Target: coenzyme PQQ synthesis protein D (PqqD) from Magnetospirillum gryphiswaldense, possibly a single domain of it: MPTVTPHSIVDQATGPLAVEVSGEVVLMSLERGHYYGLDDIGSHIWSQVAQPVRVADLVARLAADYDGDPAVIESDVLDLLNRLLDHGLLELRTPPPAG

Binder: the starting design, a nanobody, numbered like the target sequentially along its chain: QVQLVESGGGLVQAGGSLRLSCAASGRTFSIIAMGWFRQAPGKERDIVAAIIWSDDKTYYADSVKGRFTISRDNAKNTVYLQMNSLKPEDTAVYYCNALVYEYGKVLLEPSWGQGTQVTVSS

In silico complex, binder last:
């Protein structure tokens, strides 16, 4: 099973429909017959993966923006991204070779 | 949390109509979206229709477009599914669900009702 790690490069999957409601996002997978909601923080993270991004860079950016334990922020981000991946809402990209 | 009560299912002949209702109740909640899903015997649960609570934007599965209409009554926290021109392939258990705000949750999943049987005979 693929898993999101800090080394992963991720972006939004292209199939789901995203609808913004009062600054929060509802994601609809008509193909999978399910939908989900993201709160303010989840919607912000979702917006940050509209283009491919390395997860470690995303976590660093979020840690700079929010008061909280950086290790907890990383764990929470990874948990969300893995759940989005499991629901077909996120794509994993092949990372470039280490250079 | 929010509780969902479906009603309006039953046995109907092909070409007939039914109206399903689903009322949301419970302690303080704010609805983001409500929807109808269905599960036929031996099949996975599929979306039928959904409605966004703030602006009444609606979504329909291709198989029901033009025959089914989702609507809501905000004052009653109730969603409806008007099903017209029913076909035997519409036979299923129909489930209501609601996506509501939950403090402290980043990814919100809908709450589900227990379902109401719709049987369309030929």

Structures and verdicts alike are computed from modelled interfaces, and nothing here has been measured in an experiment.

## Step 1: p.Leu99Ser

This mutation shortens a greasy CDR3 side chain to a small polar one, and it is disfavored by the calculation. In the starting design, Leu99 of the binder rests against the target's Val26, Tyr35 and Tyr36, all on strands. The model does not place Ser99 reliably, so no replacement contacts can be read. A likely reason is that serine is too small and too polar to fill a nonpolar site. The starting design remains the running best.

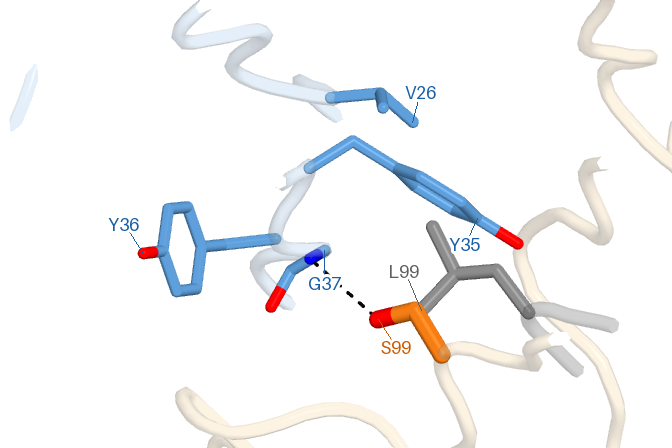
Close-up of p.Leu99Ser, with the old side chain in gray, the new one in orange and target residues Val26, Tyr35, Tyr36 and Gly37 in blue. In every panel, a dashed line is a polar contact in that particular model; some don't hold up in repeat predictions, and the text doesn't count them.

## Step 2: p.Leu99Pro/p.Leu108Val

Two CDR3 mutations arrive together here, and the pair is disfavored by the calculation. Leu99 again starts against Val26, Tyr35 and Tyr36 of the target. Leu108 starts beside the target's Gly37, with a hydrogen bond between the two backbones. Neither Pro99 nor Val108 is placed with confidence. Proline has no backbone NH to donate and is rigid, which may disturb the loop, but the pair cannot show which mutation does the harm. The starting design stays in place.

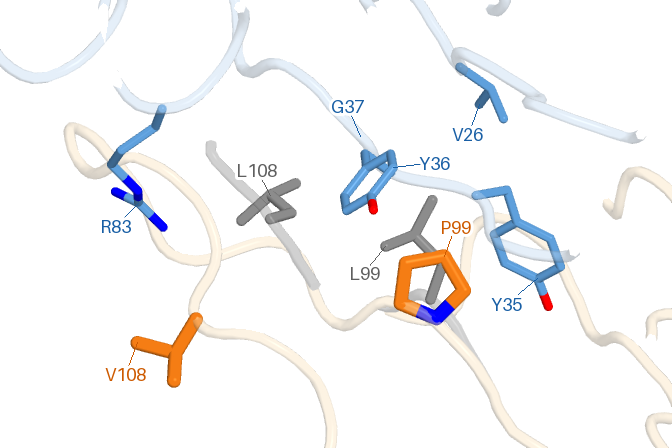
Close-up of p.Leu99Pro/p.Leu108Val, laid onto the earlier design's pose, with target residues Val26, Tyr35, Tyr36, Gly37 and Arg83.

## Step 3: p.Tyr101Lys

An aromatic CDR3 residue becomes a positively charged one, and the mutation is strongly favored by the calculation. Tyr101 of the binder hydrogen-bonds to the target's Glu24 and lies against it. Lys101 shows only a slight contact with the same residue in this model, so the listed contacts alone do not account for so large a gain. The plausible inference is charge: lysine is positive and glutamate negative, and they attract even without close packing. The design with Lys101 becomes the running best.

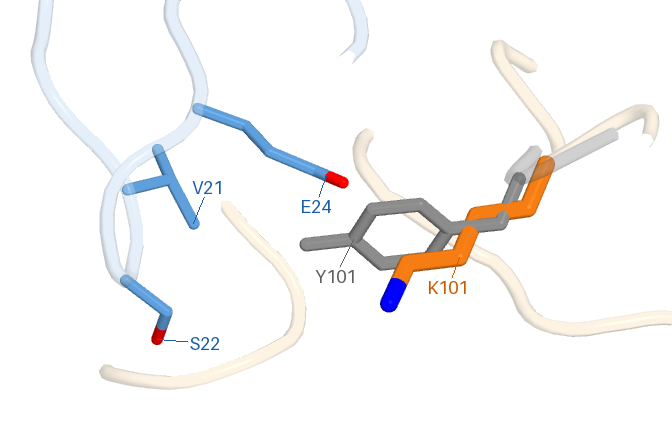
Close-up of p.Tyr101Lys, with target residues Val21, Ser22 and Glu24.

## Step 4: p.Val106His

This CDR3 mutation swaps a small nonpolar side chain for a polar ring, and it is neither favored nor disfavored by the calculation. Val106 pairs backbone to backbone with the target's loop residue Asp39 and also touches Asp39 and Leu80. His106 keeps all of that, adds a hydrogen bond to Asp39 and reaches Ile41, while the binder's Leu107 gains a contact with Leu84. The extra contacts bring no predicted benefit, and nothing in them says why. The running best keeps Val106.

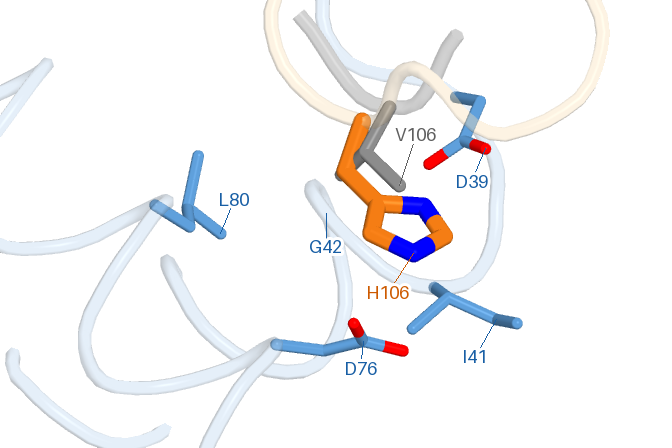
Close-up of p.Val106His, with target residues Asp39, Ile41, Gly42, Asp76 and Leu80.

## Step 5: p.Ile52Leu/p.Leu107Ser

One mutation falls in CDR2 and the other in CDR3, and together they are strongly disfavored by the calculation. In the running best, Ile52 touches the target's Val21 and Val26, while Leu107 lies against Tyr36, Leu38 and the helix residue Arg83. The model settles on no clear position for either new side chain. Serine is small and polar, so losing the nonpolar Leu107 surface is a reasonable suspect, but the pair does not isolate it from the change at position 52. The running best is unchanged.

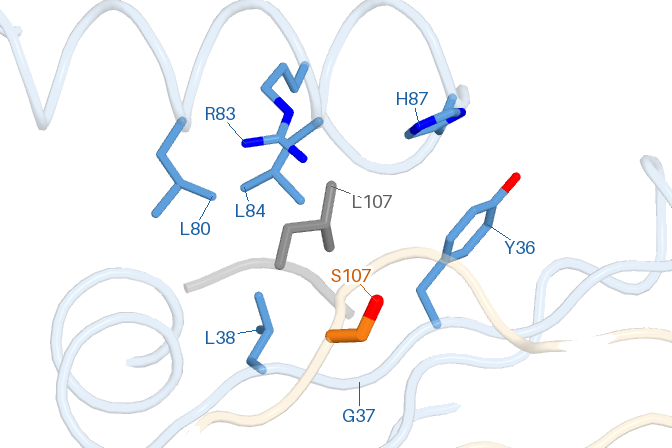
Close-up of p.Leu107Ser from this pair, laid onto the earlier design's pose, with target residues Tyr36, Gly37, Leu38, Leu80, Arg83, Leu84 and His87.

## Step 6: p.Ile52Thr/p.Tyr59His

Both mutations sit in CDR2 and both add polar character; the pair is disfavored by the calculation. Thr52 keeps the contact with the target's Val21 but loses the one with Val26. His59 still meets Met28 and also reaches Leu30. Elsewhere, the binder's Pro110 lets go of Tyr35. The result fits a preference for nonpolar side chains against these valines, though the two mutations cannot be told apart. Ile52 and Tyr59 are retained.

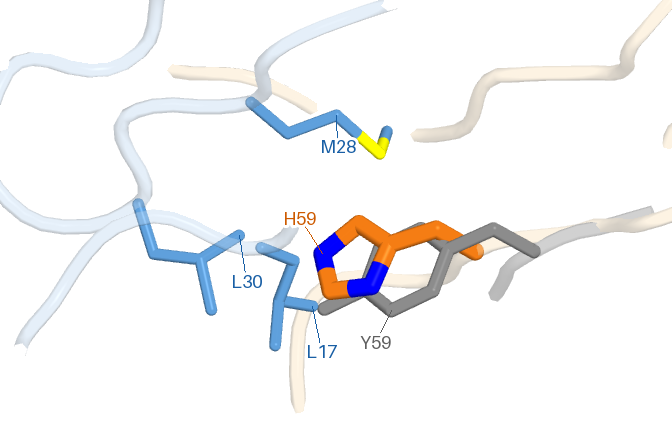
Close-up of p.Tyr59His from this pair, with target residues Leu17, Met28 and Leu30.

## Step 7: p.Leu108Phe

A nonpolar CDR3 side chain gives way to a larger, aromatic one, and the mutation is favored by the calculation. Leu108 has a backbone-to-backbone hydrogen bond with the target's Gly37 and touches that residue alone. Phe108 keeps the hydrogen bond and spreads its contacts to Leu38 and Asp39. The added size probably helps, since the backbone pairing is the same before and after. Phe108 joins Lys101 in the new running best.

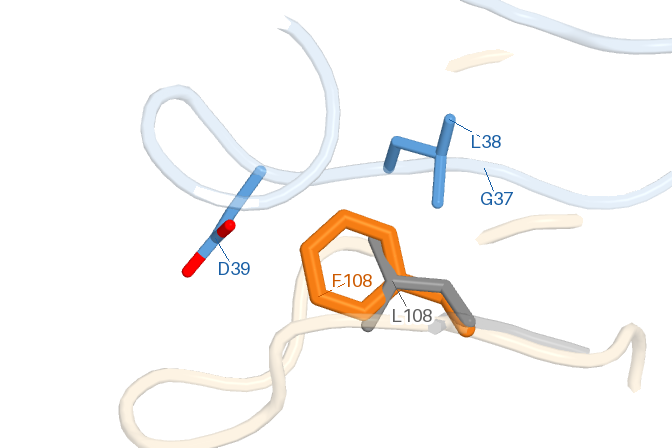
Close-up of p.Leu108Phe, with target residues Gly37, Leu38 and Asp39.

## Step 8: p.Ala33Ile

This CDR1 mutation enlarges a small nonpolar side chain, and the calculation neither favors nor disfavors it. Ala33 only grazes the target's Tyr35, whereas Ile33 makes a fuller contact with it. The binder's Leu107 also gains a hydrogen bond from its backbone to Arg83. These additions look useful on paper, yet the predicted ranking hardly moves, and the contacts offer no explanation. Ala33 stays in the running best.

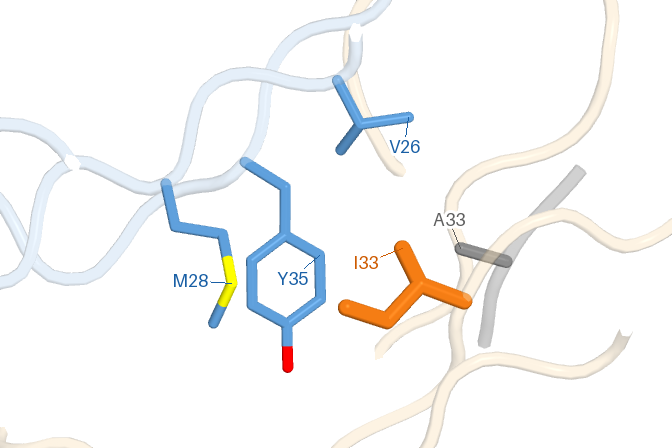
Close-up of p.Ala33Ile, with target residues Val26, Met28 and Tyr35.

## Step 9: p.Phe108Val

The mutation trims the CDR3 aromatic at position 108 to a small branched side chain, and it is disfavored by the calculation. Val108 keeps the backbone-to-backbone hydrogen bond with the target's Gly37 and still touches that residue, but contacts with Leu38 and Asp39 disappear. A new contact between the binder's Ile52 and Val26 does not make up for this. Since the hydrogen bond survives, the lost side-chain bulk is the likelier cause. The running best retains Phe108.

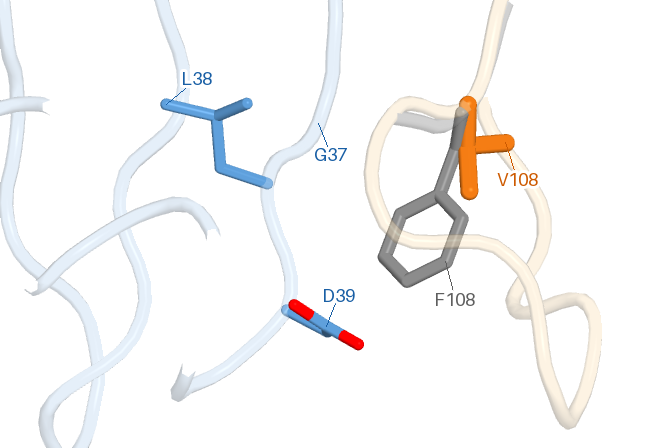
Close-up of p.Phe108Val, with target residues Gly37, Leu38 and Asp39.

## Step 10: p.Tyr59Met

Here a CDR2 aromatic becomes a flexible, nonpolar chain, and the mutation is disfavored by the calculation. Tyr59 lies against the target's Val19 and Met28. Met59 loses Val19 and keeps no more than a light touch on Met28. Methionine is greasy enough for this surface, so the loss probably reflects the missing aromatic ring and the contact it provides. Tyr59 is kept.

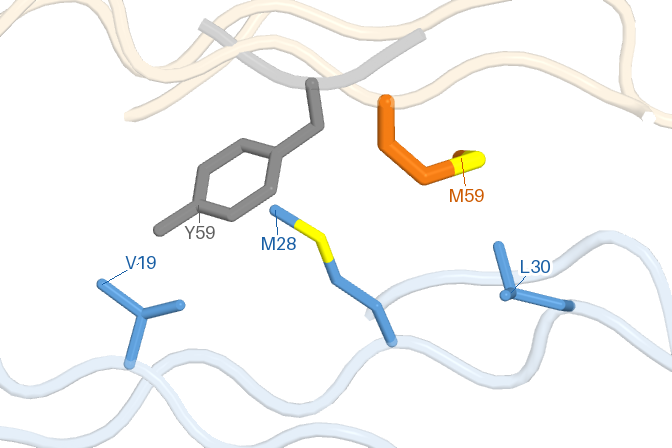
Close-up of p.Tyr59Met, with target residues Val19, Met28 and Leu30.

## Step 11: p.Glu109Met

The mutation removes a negative charge from CDR3, and it is neither favored nor disfavored by the calculation. Glu109 sits against the target's Tyr36. Met109 keeps that contact and adds one with the helix residue His87. Both side chains have a similar reach, which may be why either can cover Tyr36, and the charge itself seems to matter little in this setting. The running best continues with Glu109.

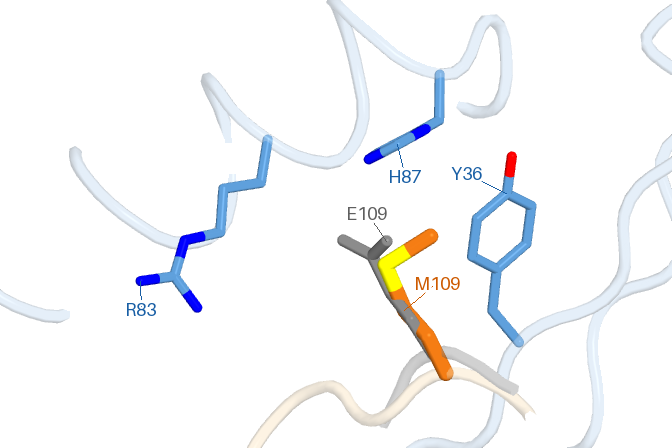
Close-up of p.Glu109Met, with target residues Tyr36, Arg83 and His87.

## Step 12: p.Gly35Glu

A CDR1 residue with no side chain becomes a long, negatively charged one, and the mutation is disfavored by the calculation. Gly35 uses its backbone to hydrogen-bond to the target's Tyr35. Glu35 touches Tyr35 but loses that bond, and the disturbance spreads: Phe37 leaves Tyr35, Tyr59 leaves Met28, and Asn97 loses its own hydrogen bond to Tyr35. Pro110 does gain Tyr36. Glutamate's bulk probably crowds a spot where glycine fits. Gly35 remains.

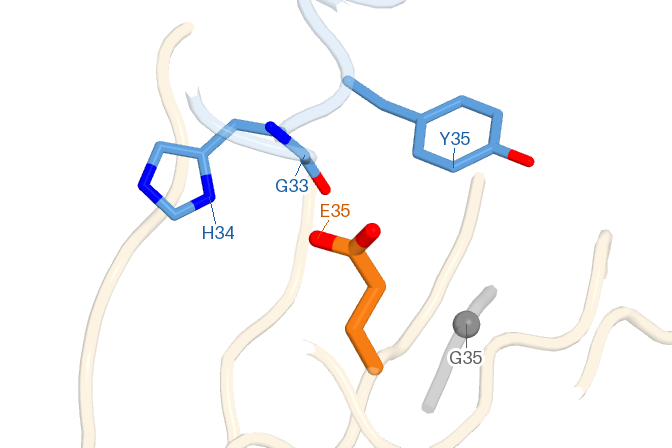
Close-up of p.Gly35Glu, with target residues Gly33, His34 and Tyr35.

## Step 13: p.Ala33Ile/p.Val100Leu

This pair joins a CDR1 mutation to one in CDR3, and it is disfavored by the calculation. Ile33 gains the same fuller contact with the target's Tyr35 seen in step 8, and Leu107 again gains its backbone hydrogen bond to Arg83. Position 100 has no steady contact with the target before or after. Because p.Ala33Ile alone is neutral on this same background, suspicion falls on p.Val100Leu or on the combination, but the contacts do not reveal a cause. Neither mutation is carried forward.

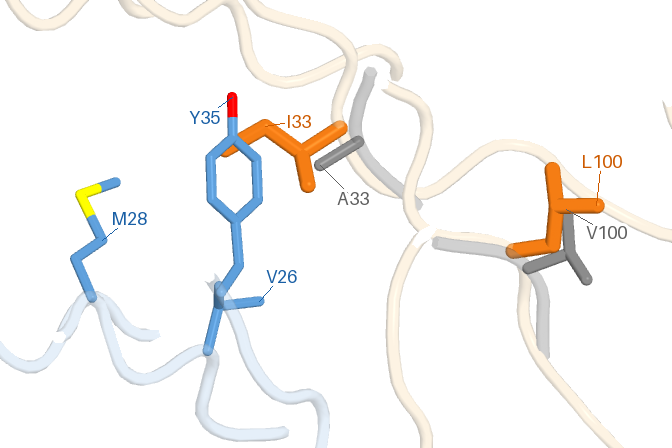
Close-up of p.Ala33Ile/p.Val100Leu, with target residues Val26, Met28 and Tyr35.

## Step 14: p.Asn97Leu

The mutation replaces a polar CDR3 side chain with a nonpolar one of similar size, and it is strongly disfavored by the calculation. Asn97 both hydrogen-bonds to the target's Tyr35 and lies against it. Leu97 retains only the packing, and the backbone hydrogen bond from the binder's Gly35 to Tyr35 vanishes as well. Leucine's side chain cannot form hydrogen bonds, so the lost polar contacts are the probable reason. Asn97 stays.

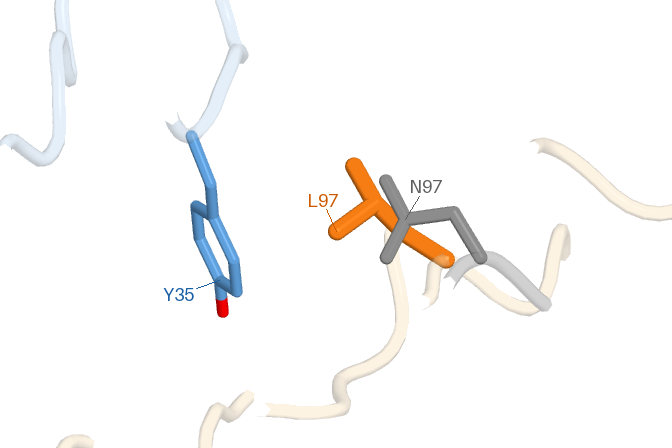
Close-up of p.Asn97Leu, with target residue Tyr35.

## Step 15: p.Trp53Leu

A large CDR2 aromatic shrinks to leucine, and the mutation is neither favored nor disfavored by the calculation. Neither Trp53 nor Leu53 has a steady contact with the target. The neutral result suits a side chain that lies outside the modelled interface, where a change of size has little to act on. The running best is still the design with Lys101 and Phe108.

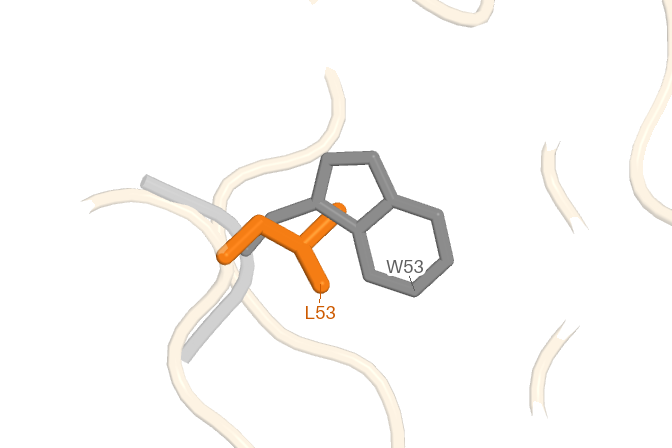
Close-up of p.Trp53Leu, where no target residue lies close enough to be drawn.

## Step 16: p.Tyr59Phe

This CDR2 mutation removes only the hydroxyl group from the aromatic ring, and the calculation neither favors nor disfavors it. Phe59 touches the target's Val19 and Met28 just as Tyr59 does. The hydroxyl therefore seems to contribute little, while the ring that both residues share is enough to hold the contacts. Tyr59 is retained.

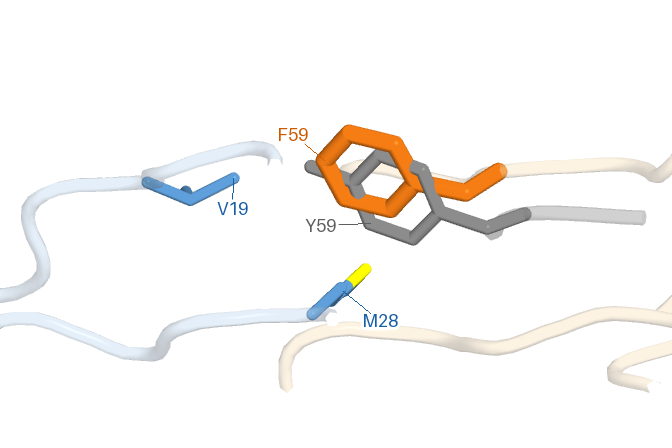
Close-up of p.Tyr59Phe, with target residues Val19 and Met28.

## Step 17: p.Leu99Arg

A nonpolar CDR3 side chain becomes a long, positively charged one, and the mutation is strongly disfavored by the calculation. In the current running best, Leu99 touches the target's Val26, Tyr35, Tyr36 and Gly37. Arg99 has no dependable modelled position, so its own contacts cannot be described. Burying a charge among largely nonpolar contacts is costly, which is the likeliest reason. Leu99 is kept.

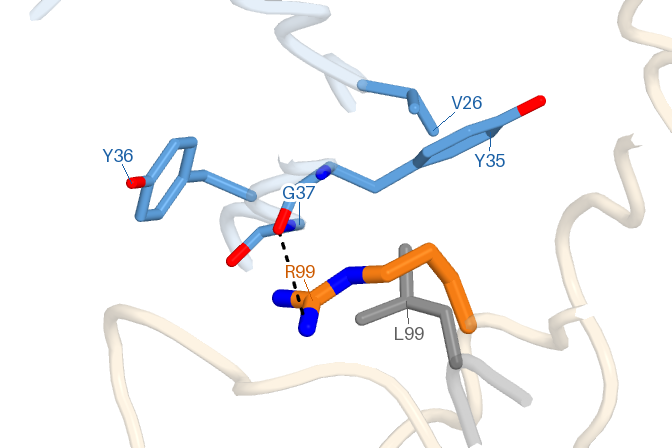
Close-up of p.Leu99Arg, with target residues Val26, Tyr35, Tyr36 and Gly37.

## Step 18: p.Met34Arg/p.Lys57Arg

Two arginines enter together, one in CDR1 and one in CDR2, and the pair is favored by the calculation. Position 34 makes only a marginal contact with the target's Tyr35, both as methionine and as arginine. Lys57 has no steady target contact, whereas the side chain of Arg57 hydrogen-bonds to the backbone of Glu20. That new bond is a plausible source of the gain, but the mutations are not tested apart. Both are carried into the new running best.

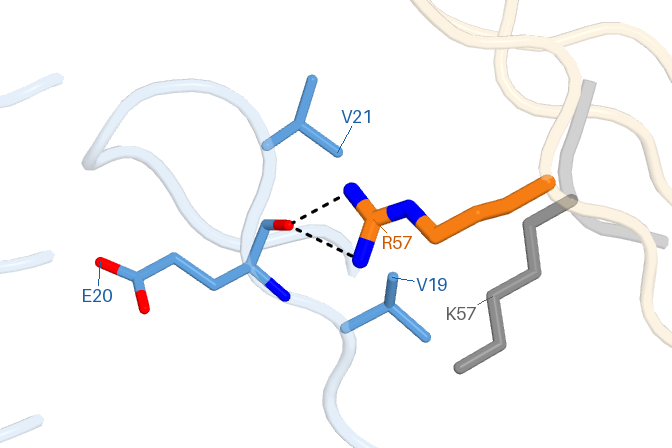
Close-up of p.Lys57Arg from this pair, with target residues Val19, Glu20 and Val21.

## Step 19: p.Ala33Ile

The CDR1 mutation of step 8 returns on the updated background, and it is again neither favored nor disfavored by the calculation. Ala33 touches the target's Tyr35; Ile33 does too, and adds Val26, while the neighboring Ile32 gains Val21. Against this, Ile52 loses Val19, Glu109 loses a hydrogen bond to His87, and Pro110 loses His34. Gains and losses may roughly cancel. Ala33 remains.

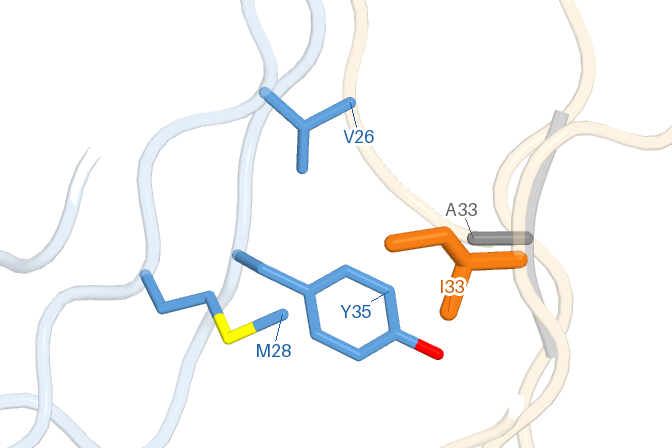
Close-up of p.Ala33Ile on the updated background, with target residues Val26, Met28 and Tyr35.

## The final design

The overall best is the design from step 18, which carries p.Met34Arg/p.Lys57Arg/p.Tyr101Lys/p.Leu108Phe. It is strongly favored over the starting design by the calculation, with moderate confidence in its modelled interface: QVQLVESGGGLVQAGGSLRLSCAASGRTFSIIARGWFRQAPGKERDIVAAIIWSDDRTYYADSVKGRFTISRDNAKNTVYLQMNSLKPEDTAVYYCNALVKEYGKVLFEPSWGQGTQVTVSS

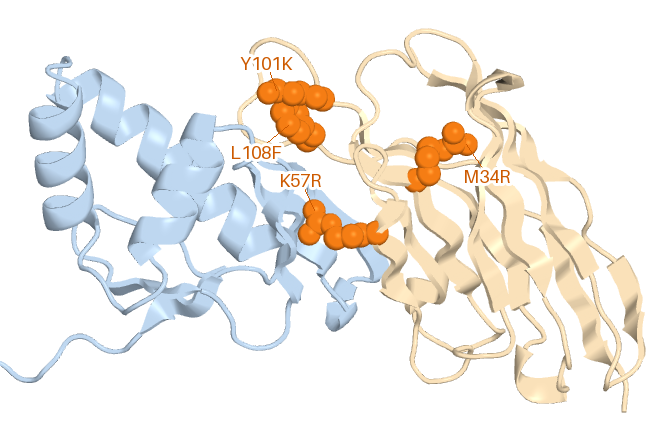
The whole final complex, with the target in pale blue, the binder in pale orange and the side chains that differ from the start as orange spheres.

## What PqqD wants from a binder

The predictions favor a binder built around the target's strand from Gly33 to Leu38, with Tyr35 at its center. Asn97 should keep a side chain that can hydrogen-bond to Tyr35, since leucine is strongly disfavored there. Gly35 is best left without a side chain, judging by glutamate, the one replacement tried.

Position 99 calls for a nonpolar side chain against Val26, Tyr35 and Tyr36. Serine and arginine both fail there on their own; proline fails only alongside another mutation. Position 108 favors a large aromatic: phenylalanine outranks leucine, and returning to a small valine is disfavored. Position 59 also prefers an aromatic ring, with tyrosine and phenylalanine equivalent and methionine worse. Histidine there is tested only in a pair, so its own effect is unknown.

Charge matters at the edge. Lysine at position 101 suits the acidic Glu24, and the final model shows a salt bridge between them. Arginine at position 57 may help by bonding to the backbone of Glu20, though it arrives together with Arg34 and the credit remains shared.

Nonpolar residues at positions 52 and 107 look worth keeping, but their replacements are tested only in pairs. Positions 33, 53, 106 and 109 tolerate the single mutations tried, even where these add contacts, so a longer list of contacts is no guarantee of a better prediction. What the calculations advise against is polar or charged groups in the nonpolar site at position 99, bulk at Gly35, and the loss of hydrogen bonds to Tyr35.